Student: The target is the crossover junction endodeoxyribonuclease RuvC from Chlamydiota: MYKKPSLVILGIDPGTKKSGYGIIKVEHPRLEPLDFGVITPPFHTDSNHCYLVLFNSFEKLLKAYKPDAVSIETQFVDKNVKSAFKVAMARSMAIITAARQNIPVFEYAPKKAKLAVVGNGSASKNQVQKMVQLILKLSSIPEPEDASDALALAICHANTLHFNVKHKSHV

The starting nanobody is: QLQLVESGGGLVQAGGSMRLSCAASGFSDIRAMGWHRQAPGKQRELVAKIGRLFTLYDDSVKGRFTISRDNTKNTVYLQMNSLKVEDTAVYYCAALVREGGGLDQYWGQGTQVTVSS

In silico complex, binder last:
């Protein structure tokens, strides 16, 4: 990993209705966007079929870009346990597909991703979108926000790798 | 009907050049297109890929192959220069598309490229 002149990182913001993805190429200090977008399983699709759409889509994405790492949002439990389980299932589709292709997965809390991109762990969605645009030199603000959040996770991982190489690894 | 149609290919001497084309029809949202190749007894491997924001090349072809795209025709081209015997393979066009809310990958039928010494 650290011996390659460039790395490809896939960021994933998982969800059953909308999962964001963002792919960057890293040649520090340069970060280059490769693609970003969303996976939106069809409305009225039962939960199990939604998970299958996510599984198949993540598998195709991983095979198409063969990233060196996946950066994904950490699961946390909120007040709605049933909704949290659905997000955990969507998240698992990304983890399982990456594991099948021997691609390491790294997890980041939303606060850490915001801190890495904006310098403020409490940054708004709009602030994150604007900073992702600036960091990646995109001609317009990346939309929808789920795709920007996925790009932010990829940037977070890229910055974490760069820091660890220069200053020895911390957790 | 959703189709990827490759053209080009054939026999060429080492050091020569060849251009492959791949036309996509029927797709509404192509995220990326590219070329993979499969030599006898080997796994299919990426050669080059082009998307809205990027191009990618396998290290073995950098500086010799150039991928390009004509967005008005949904066509990608692979210009292959300084060909080597080890470039001999079946070359497959591939497209990553968004459809039905998900992502899928389509393949062409492949075209043989043979480089003779």
């Amino acid at each position: 990993m650290y011996k390659k002149p460039s790395l490809v990182i896939l960021g994933i913001d998982p969800g059953t209705k909308k999962s964001g993805y963002g792919i960057i190429k890293v040649e520090h200090p340069r970060l280059e966007p490769l693609d970003f977008g969303v996976i939106t399983p069809p409305f009225h699709t039962d939960s199990n079929h939604c998970y299958l759409v996510l599984f198949n889509s993540f598998e195709k994405l991983l095979k198409a870009y063969k990233p060196d790492a996946v950066s994904i949002e950490t699961q946390f439990v909120d007040k709605n346990v049933k909704s949290a389980f659905k997000v955990a299932m969507a998240r698992s589709m990304a983890i399982i597909t990456a594991a099948r292709q021997n691609i390491p997965v790294f997890e980041y809390a939303p606060k850490k991703a915001k801190l890495a991109v904006v310098g403020n762990g409490s940054a708004s969605k709009n602030q994150v979108q604007k900073m992702v645009q600036l960091i990646l030199k995109l001609s317009s603000i990346p939309e929808p926000e789920d795709a920007s959040d996925a790009l932010a996770l990829a940037i977070c991982h890229a910055n974490t790798l760069h820091f660890n190489v220069k200053h020895k690894s911390h957790v | 009907q959703l189709q990827l149609v490759e053209s080009g290919g054939g026999l060429v001497q080492a050091g020569g050049s060849m251009r492959l084309s791949c036309a996509a029809s029927g797709f509404s949202d192509i995220r990326a297109m590219g070329w993979h190749r499969q030599a006898p007894g080997k796994q299919r491997e990426l050669v080059a890929k082009i998307g809205r924001l990027f191009t990618l090349y396998d290290d073995s072809v950098k500086g010799r192959f150039t991928i390009s795209r004509d967005n008005t025709k949904n066509t990608v081209y692979l210009q292959m220069n300084s060909l080597k015997v080890e470039d001999t393979a079946v070359y497959y066009c591939a497209a990553l598309v968004r459809e039905g809310g998900g992502l899928d990958q389509y393949w062409g039928q492949g075209t043989q490229v043979t480089v003779s010494s």

Tutor: All structures and outcomes here are computed predictions, and none rests on a measurement.

Student: Numbering each chain sequentially, the nanobody's F54 in CDR2 rests against target L34 and Y65. What does F54G do?

Tutor: It is predicted to improve binding greatly and becomes the template, the design that further swaps build on. G54 only grazes the target, but binder R52 gains a salt bridge to target D35, L53 a backbone hydrogen bond to target L34, and K49 contact with target Y65. Removing the ring probably lets the loop settle closer.

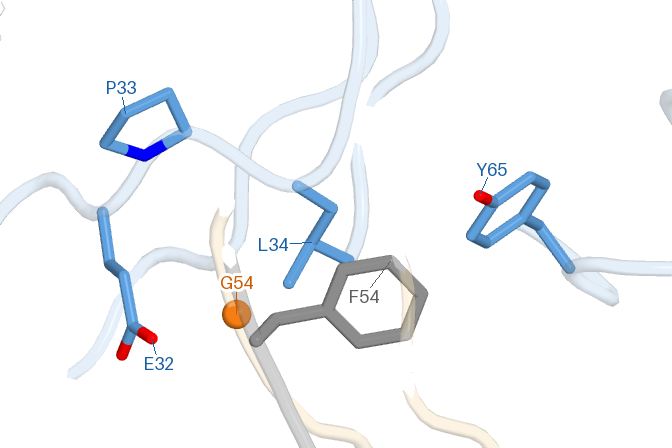
F54G beside target E32, P33, L34 and Y65, with the old side chain gray, the new one orange and target residues blue. In every panel, a dashed line is a polar contact in that particular model; only those that persist from model to model count as bonds in the text.

Student: In CDR3, L103 lies against target Y21, S57 and L61, and its backbone hydrogen-bonds to S57. What about L103T?

Tutor: That variant is far less likely to bind, by the model. No reliable pose emerges, so I can only infer that threonine is too small and polar for this largely hydrophobic patch.

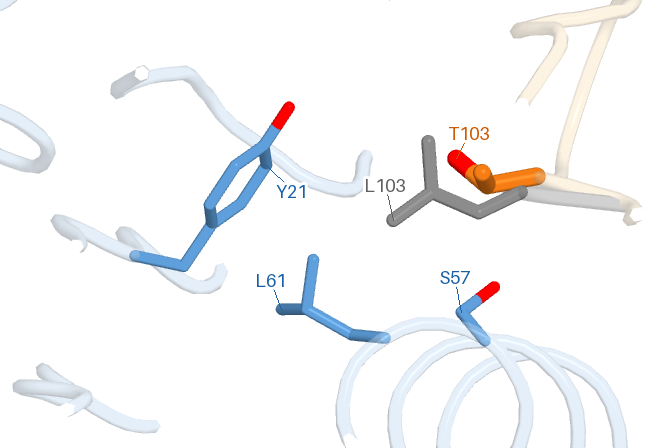
L103T laid onto the template's pose, near target Y21, S57 and L61.

Student: L56 in CDR2 touches target V8. How does L56Y fare?

Tutor: It underperforms in silico. The tyrosine just brushes target V8 and L34, suggesting that its long, flat ring cannot nestle where leucine does.

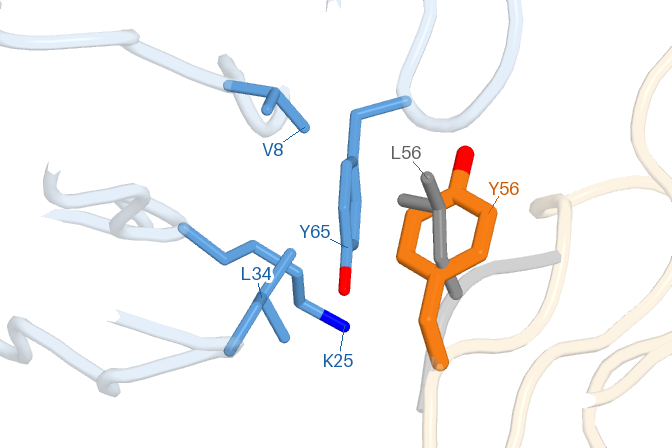
L56Y with target V8, K25, L34 and Y65.

Student: Binder L53 contacts target P33, L34 and F36, while L103 sits on the Y21 patch. What if L53G and L103F come together?

Tutor: The pair is predicted to impair binding severely. G53 loses its packing and its backbone bond to target L34, and binder R52 loses its salt bridge. F103 still covers the patch and also reaches target I39 and K60. Either swap, or both, could be responsible.

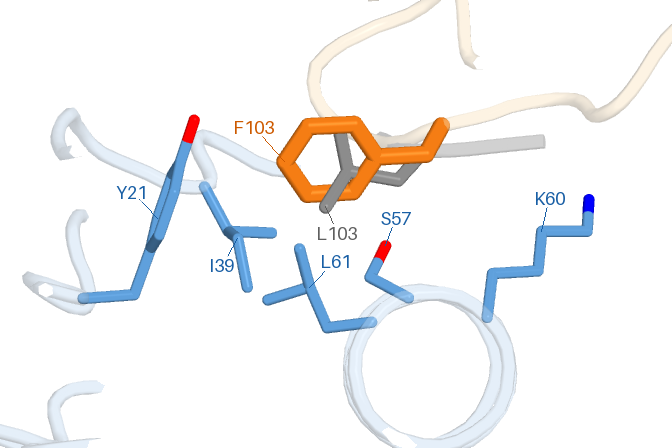
L103F with target Y21, I39, S57, K60 and L61.

Student: G51 in CDR2 hardly reaches target L34 and Y65. What happens with G51A?

Tutor: The variant is predicted to bind more tightly and is the new template. Alanine sits against both residues, so its methyl group probably fills a small hydrophobic gap.

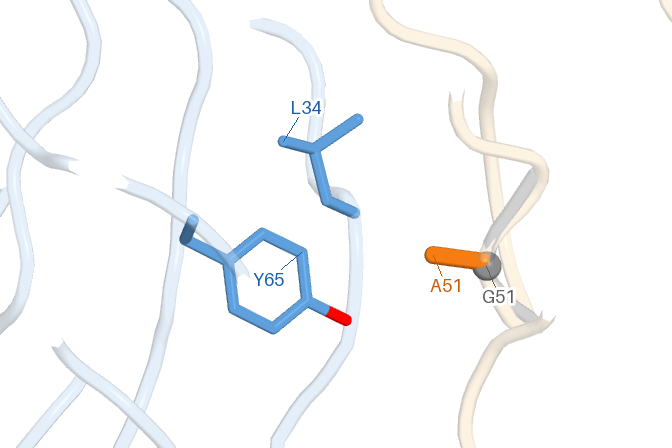
G51A with target L34 and Y65.

Student: And L53G alone, replacing the leucine that lies on target P33, L34 and F36?

Tutor: It is predicted to destabilize the complex. The backbone bond to target L34 survives, but the packing and binder R52's salt bridge disappear. Leucine seems both to cover hydrophobic surface and to steady its neighbor.

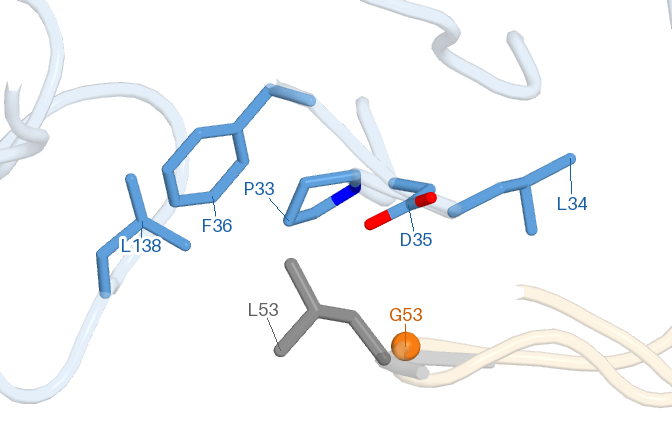
L53G with target P33, L34, D35, F36 and L138.

Student: R31 in CDR1 forms a salt bridge with target D35 and hydrogen bonds with Y21 and the F36 backbone. What about R31F plus L53A, at that same leucine?

Tutor: This variant underperforms badly in silico, and its placement is uncertain. Phenylalanine cannot make arginine's polar bonds, and alanine offers less surface than leucine, but their effects cannot be separated here.

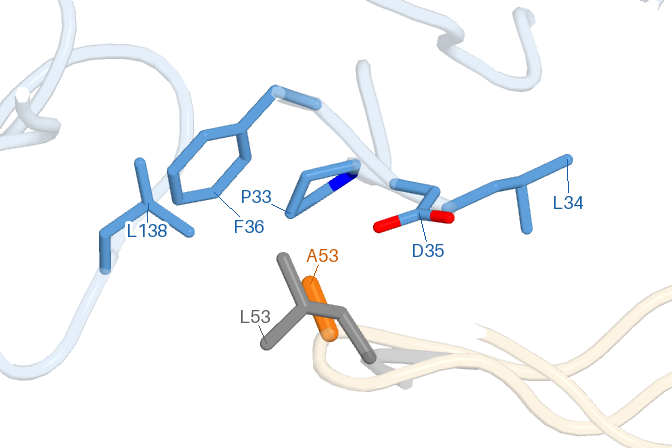
L53A with target P33, L34, D35, F36 and L138.

Student: K49 in CDR2 touches target A64 and Y65 and hydrogen-bonds to the A64 backbone. Q105 in CDR3 skims target K60 and A64. What do K49V and Q105D do?

Tutor: Together they are predicted to stabilize the complex, and both enter the template. V49 rests on target Y65, which binder L46 and L56 now reach too. D105 forms salt bridges with target K60 and K63, while binder D104 gives up its bridge to K60. Less positive charge plausibly suits this lysine-bearing helix, though neither swap can be credited alone.

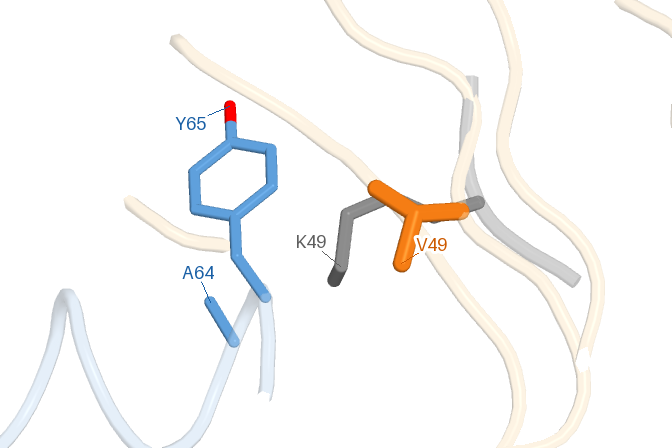
K49V with target A64 and Y65.

Student: Binder L103 still contacts target Y21, S57 and L61. What does L103G give?

Tutor: It is predicted to bind far more weakly. Glycine merely grazes target K60, and binder R98, D105 and W107 lose contacts too. The leucine apparently anchors the surrounding loop.

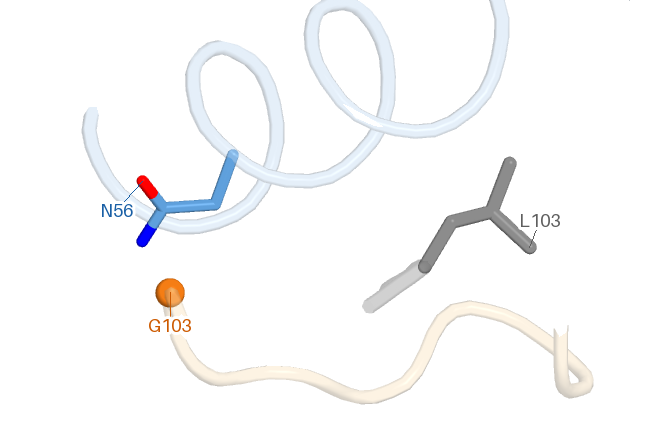
L103G near target N56, with the template laid onto the variant's pose.

Student: Binder D105 pairs with target K60 and K63. How about D105Y?

Tutor: Predicted binding is about the same, so the template keeps aspartate. Tyrosine lies along target K60, K63 and A64, and that packing may offset the lost salt bridges.

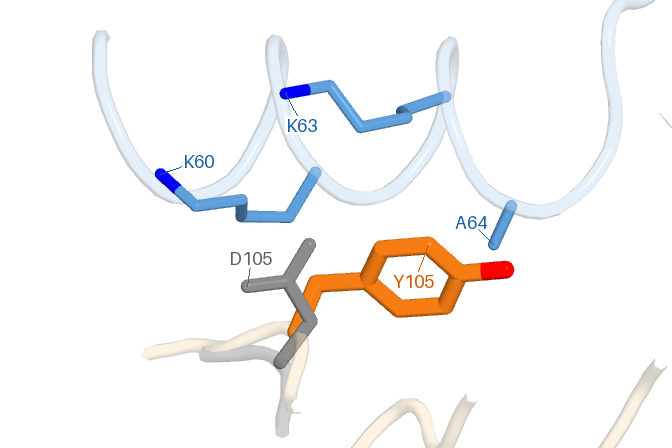
D105Y with target K60, K63 and A64.

Student: G101 in CDR3 shares a backbone hydrogen bond with target T40. What follows from G101A?

Tutor: The variant is about as likely to bind, by the model, and glycine stays. Alanine keeps the bond and adds contact with target P41 and P42, which seems to contribute little.

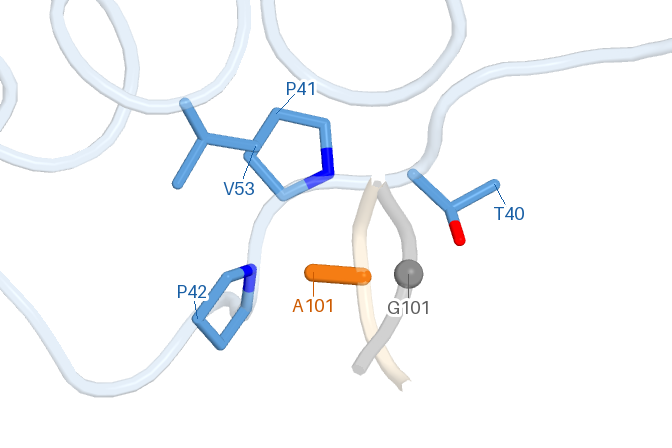
G101A with target T40, P41, P42 and V53.

Student: Binder A51 sits against target L34 and Y65, and D104 scarcely meets target K60. What about A51M with D104W?

Tutor: They are predicted to impair binding greatly, leaving no dependable pose. Methionine may overfill the space that suits alanine, or tryptophan may disturb CDR3, but there are no contacts to decide between these ideas.

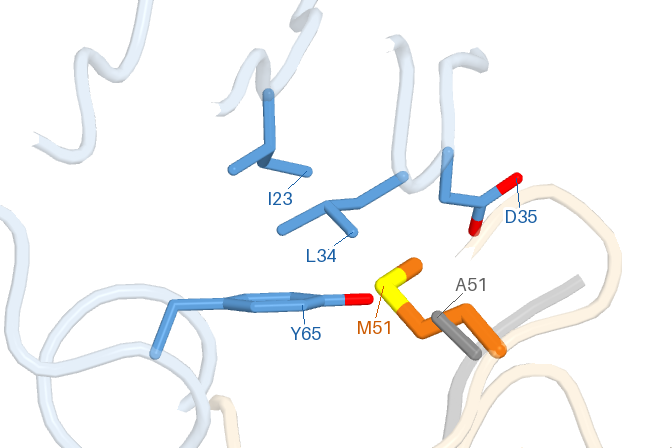
A51M laid onto the template's pose, near target I23, L34, D35 and Y65.

Student: Binder L56 now touches target V8, L34 and Y65, and R98 in CDR3 hydrogen-bonds to target T40 and the V38 backbone. How do L56I and R98S fare?

Tutor: They roughly match the template in silico and are not kept. Isoleucine holds the same partners, serine makes no lasting contact, and binder R31 picks up a hydrogen bond to target Y21. R98's bonds look dispensable, at least in this pairing.

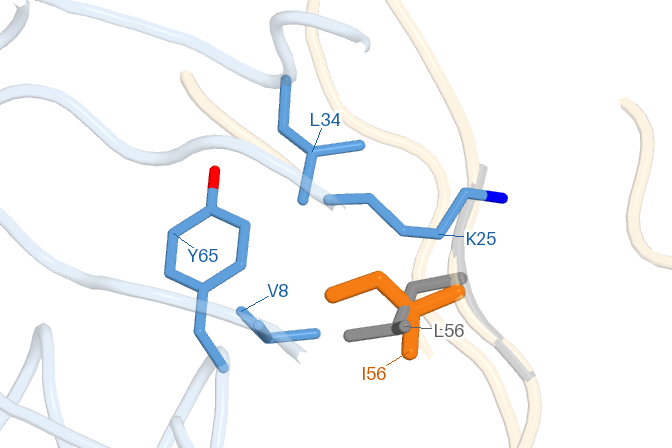
L56I with target V8, K25, L34 and Y65.

Student: What about L56V at that leucine, together with D105N at the aspartate bridging target K60 and K63?

Tutor: Predicted binding hardly moves, and the template stands. V56 keeps target V8 and L34 but not Y65, and N105 touches target K60 without a salt bridge. Binder D104 regains its bridge to K60, which may compensate.

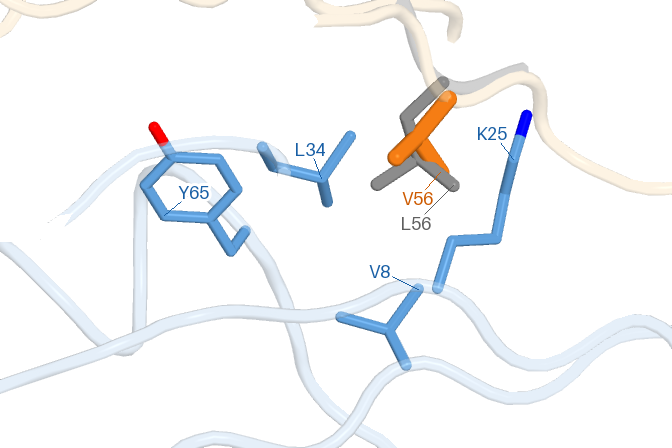
L56V with target V8, K25, L34 and Y65.

Student: T55 in CDR2 hydrogen-bonds through its backbone to target K25. What does T55S do?

Tutor: It is predicted to leave the complex about as stable, so threonine stays. Serine makes the same bond, and the missing methyl appears unimportant.

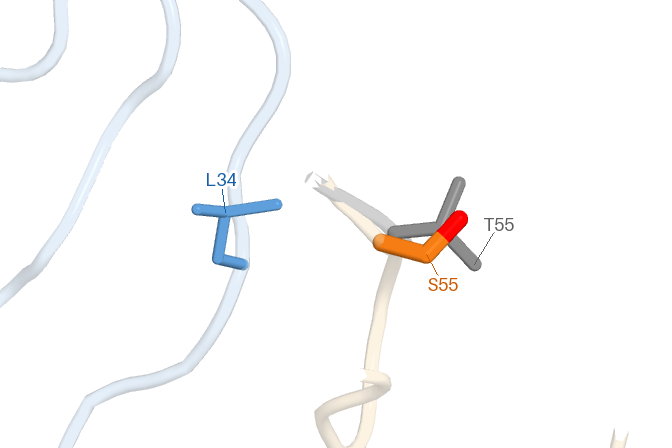
T55S beside target L34.

Student: And T55R, at the same threonine bonded to target K25?

Tutor: It performs on a par with the template in silico and is not adopted. The bond persists, presumably because a backbone contact asks little of the side chain.

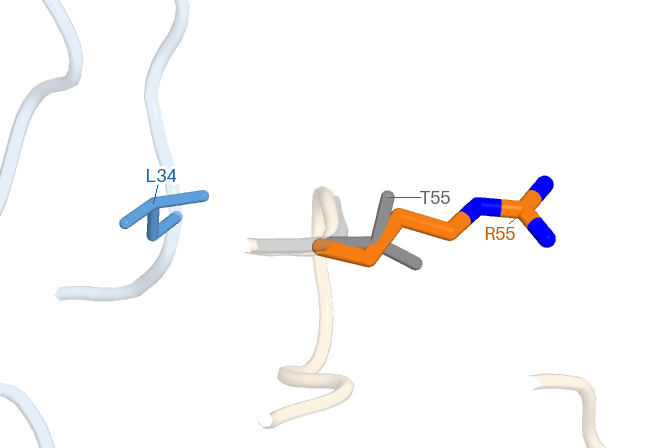
T55R beside target L34.

Student: What about L103I, for the leucine on target Y21, S57 and L61?

Tutor: It is predicted to bind about as tightly, and leucine stays. Isoleucine keeps those contacts and the backbone bond to target S57. Since it branches just as threonine does, L103T probably suffers from size and polarity rather than branching.

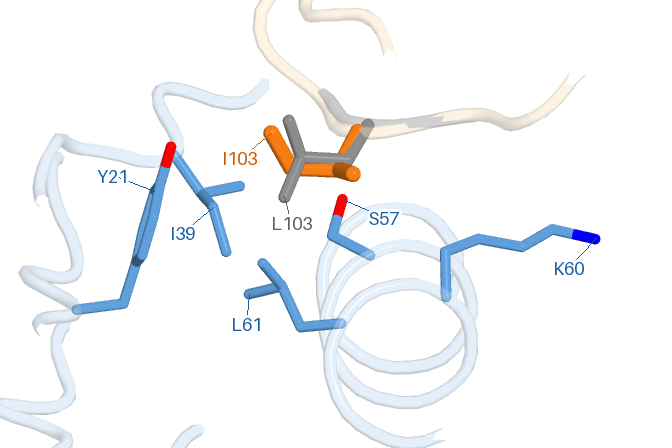
L103I with target Y21, I39, S57, K60 and L61.

Student: Which design ranks highest overall?

Tutor: The template carrying K49V, G51A, F54G and Q105D, which has a confidently modelled interface and is predicted to bind far more tightly than the start: QLQLVESGGGLVQAGGSMRLSCAASGFSDIRAMGWHRQAPGKQRELVAVIARLGTLYDDSVKGRFTISRDNTKNTVYLQMNSLKVEDTAVYYCAALVREGGGLDDYWGQGTQVTVSS

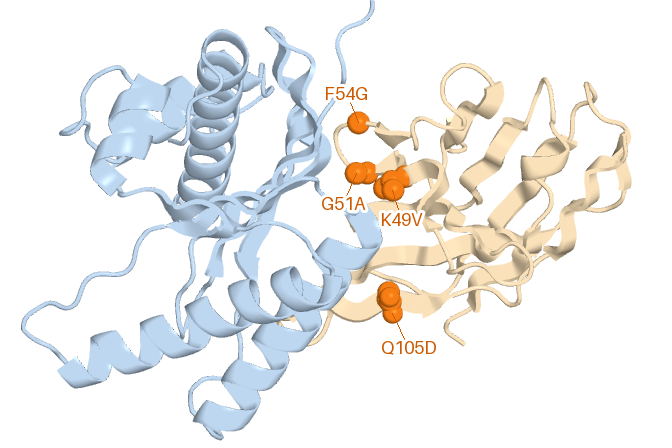
The final complex, with the target pale blue, the binder pale orange and side chains that differ from the start as orange spheres.

Student: So what does this target want from a binder?

Tutor: The predictions favor leucine or isoleucine at binder position 103, set against target Y21, S57 and L61. They also favor a CDR2 that fits closely around target L34 and Y65, with alanine at 51, leucine at 53, glycine at 54 and an aliphatic side chain at 56. Binder R31 and R52 pair with target D35, though no variant isolates either.

Along the target helix bearing K60 and K63, valine at binder position 49 and aspartate at 105 are favored as a pair, yet tyrosine serves about as well at 105. Positions 55, 98 and 101 tolerate the swaps tried.

The predictions argue against threonine or glycine at 103, glycine at 53, phenylalanine at 54 and tyrosine at 56. They also disfavor the pairs R31F with L53A, L53G with L103F, and A51M with D104W.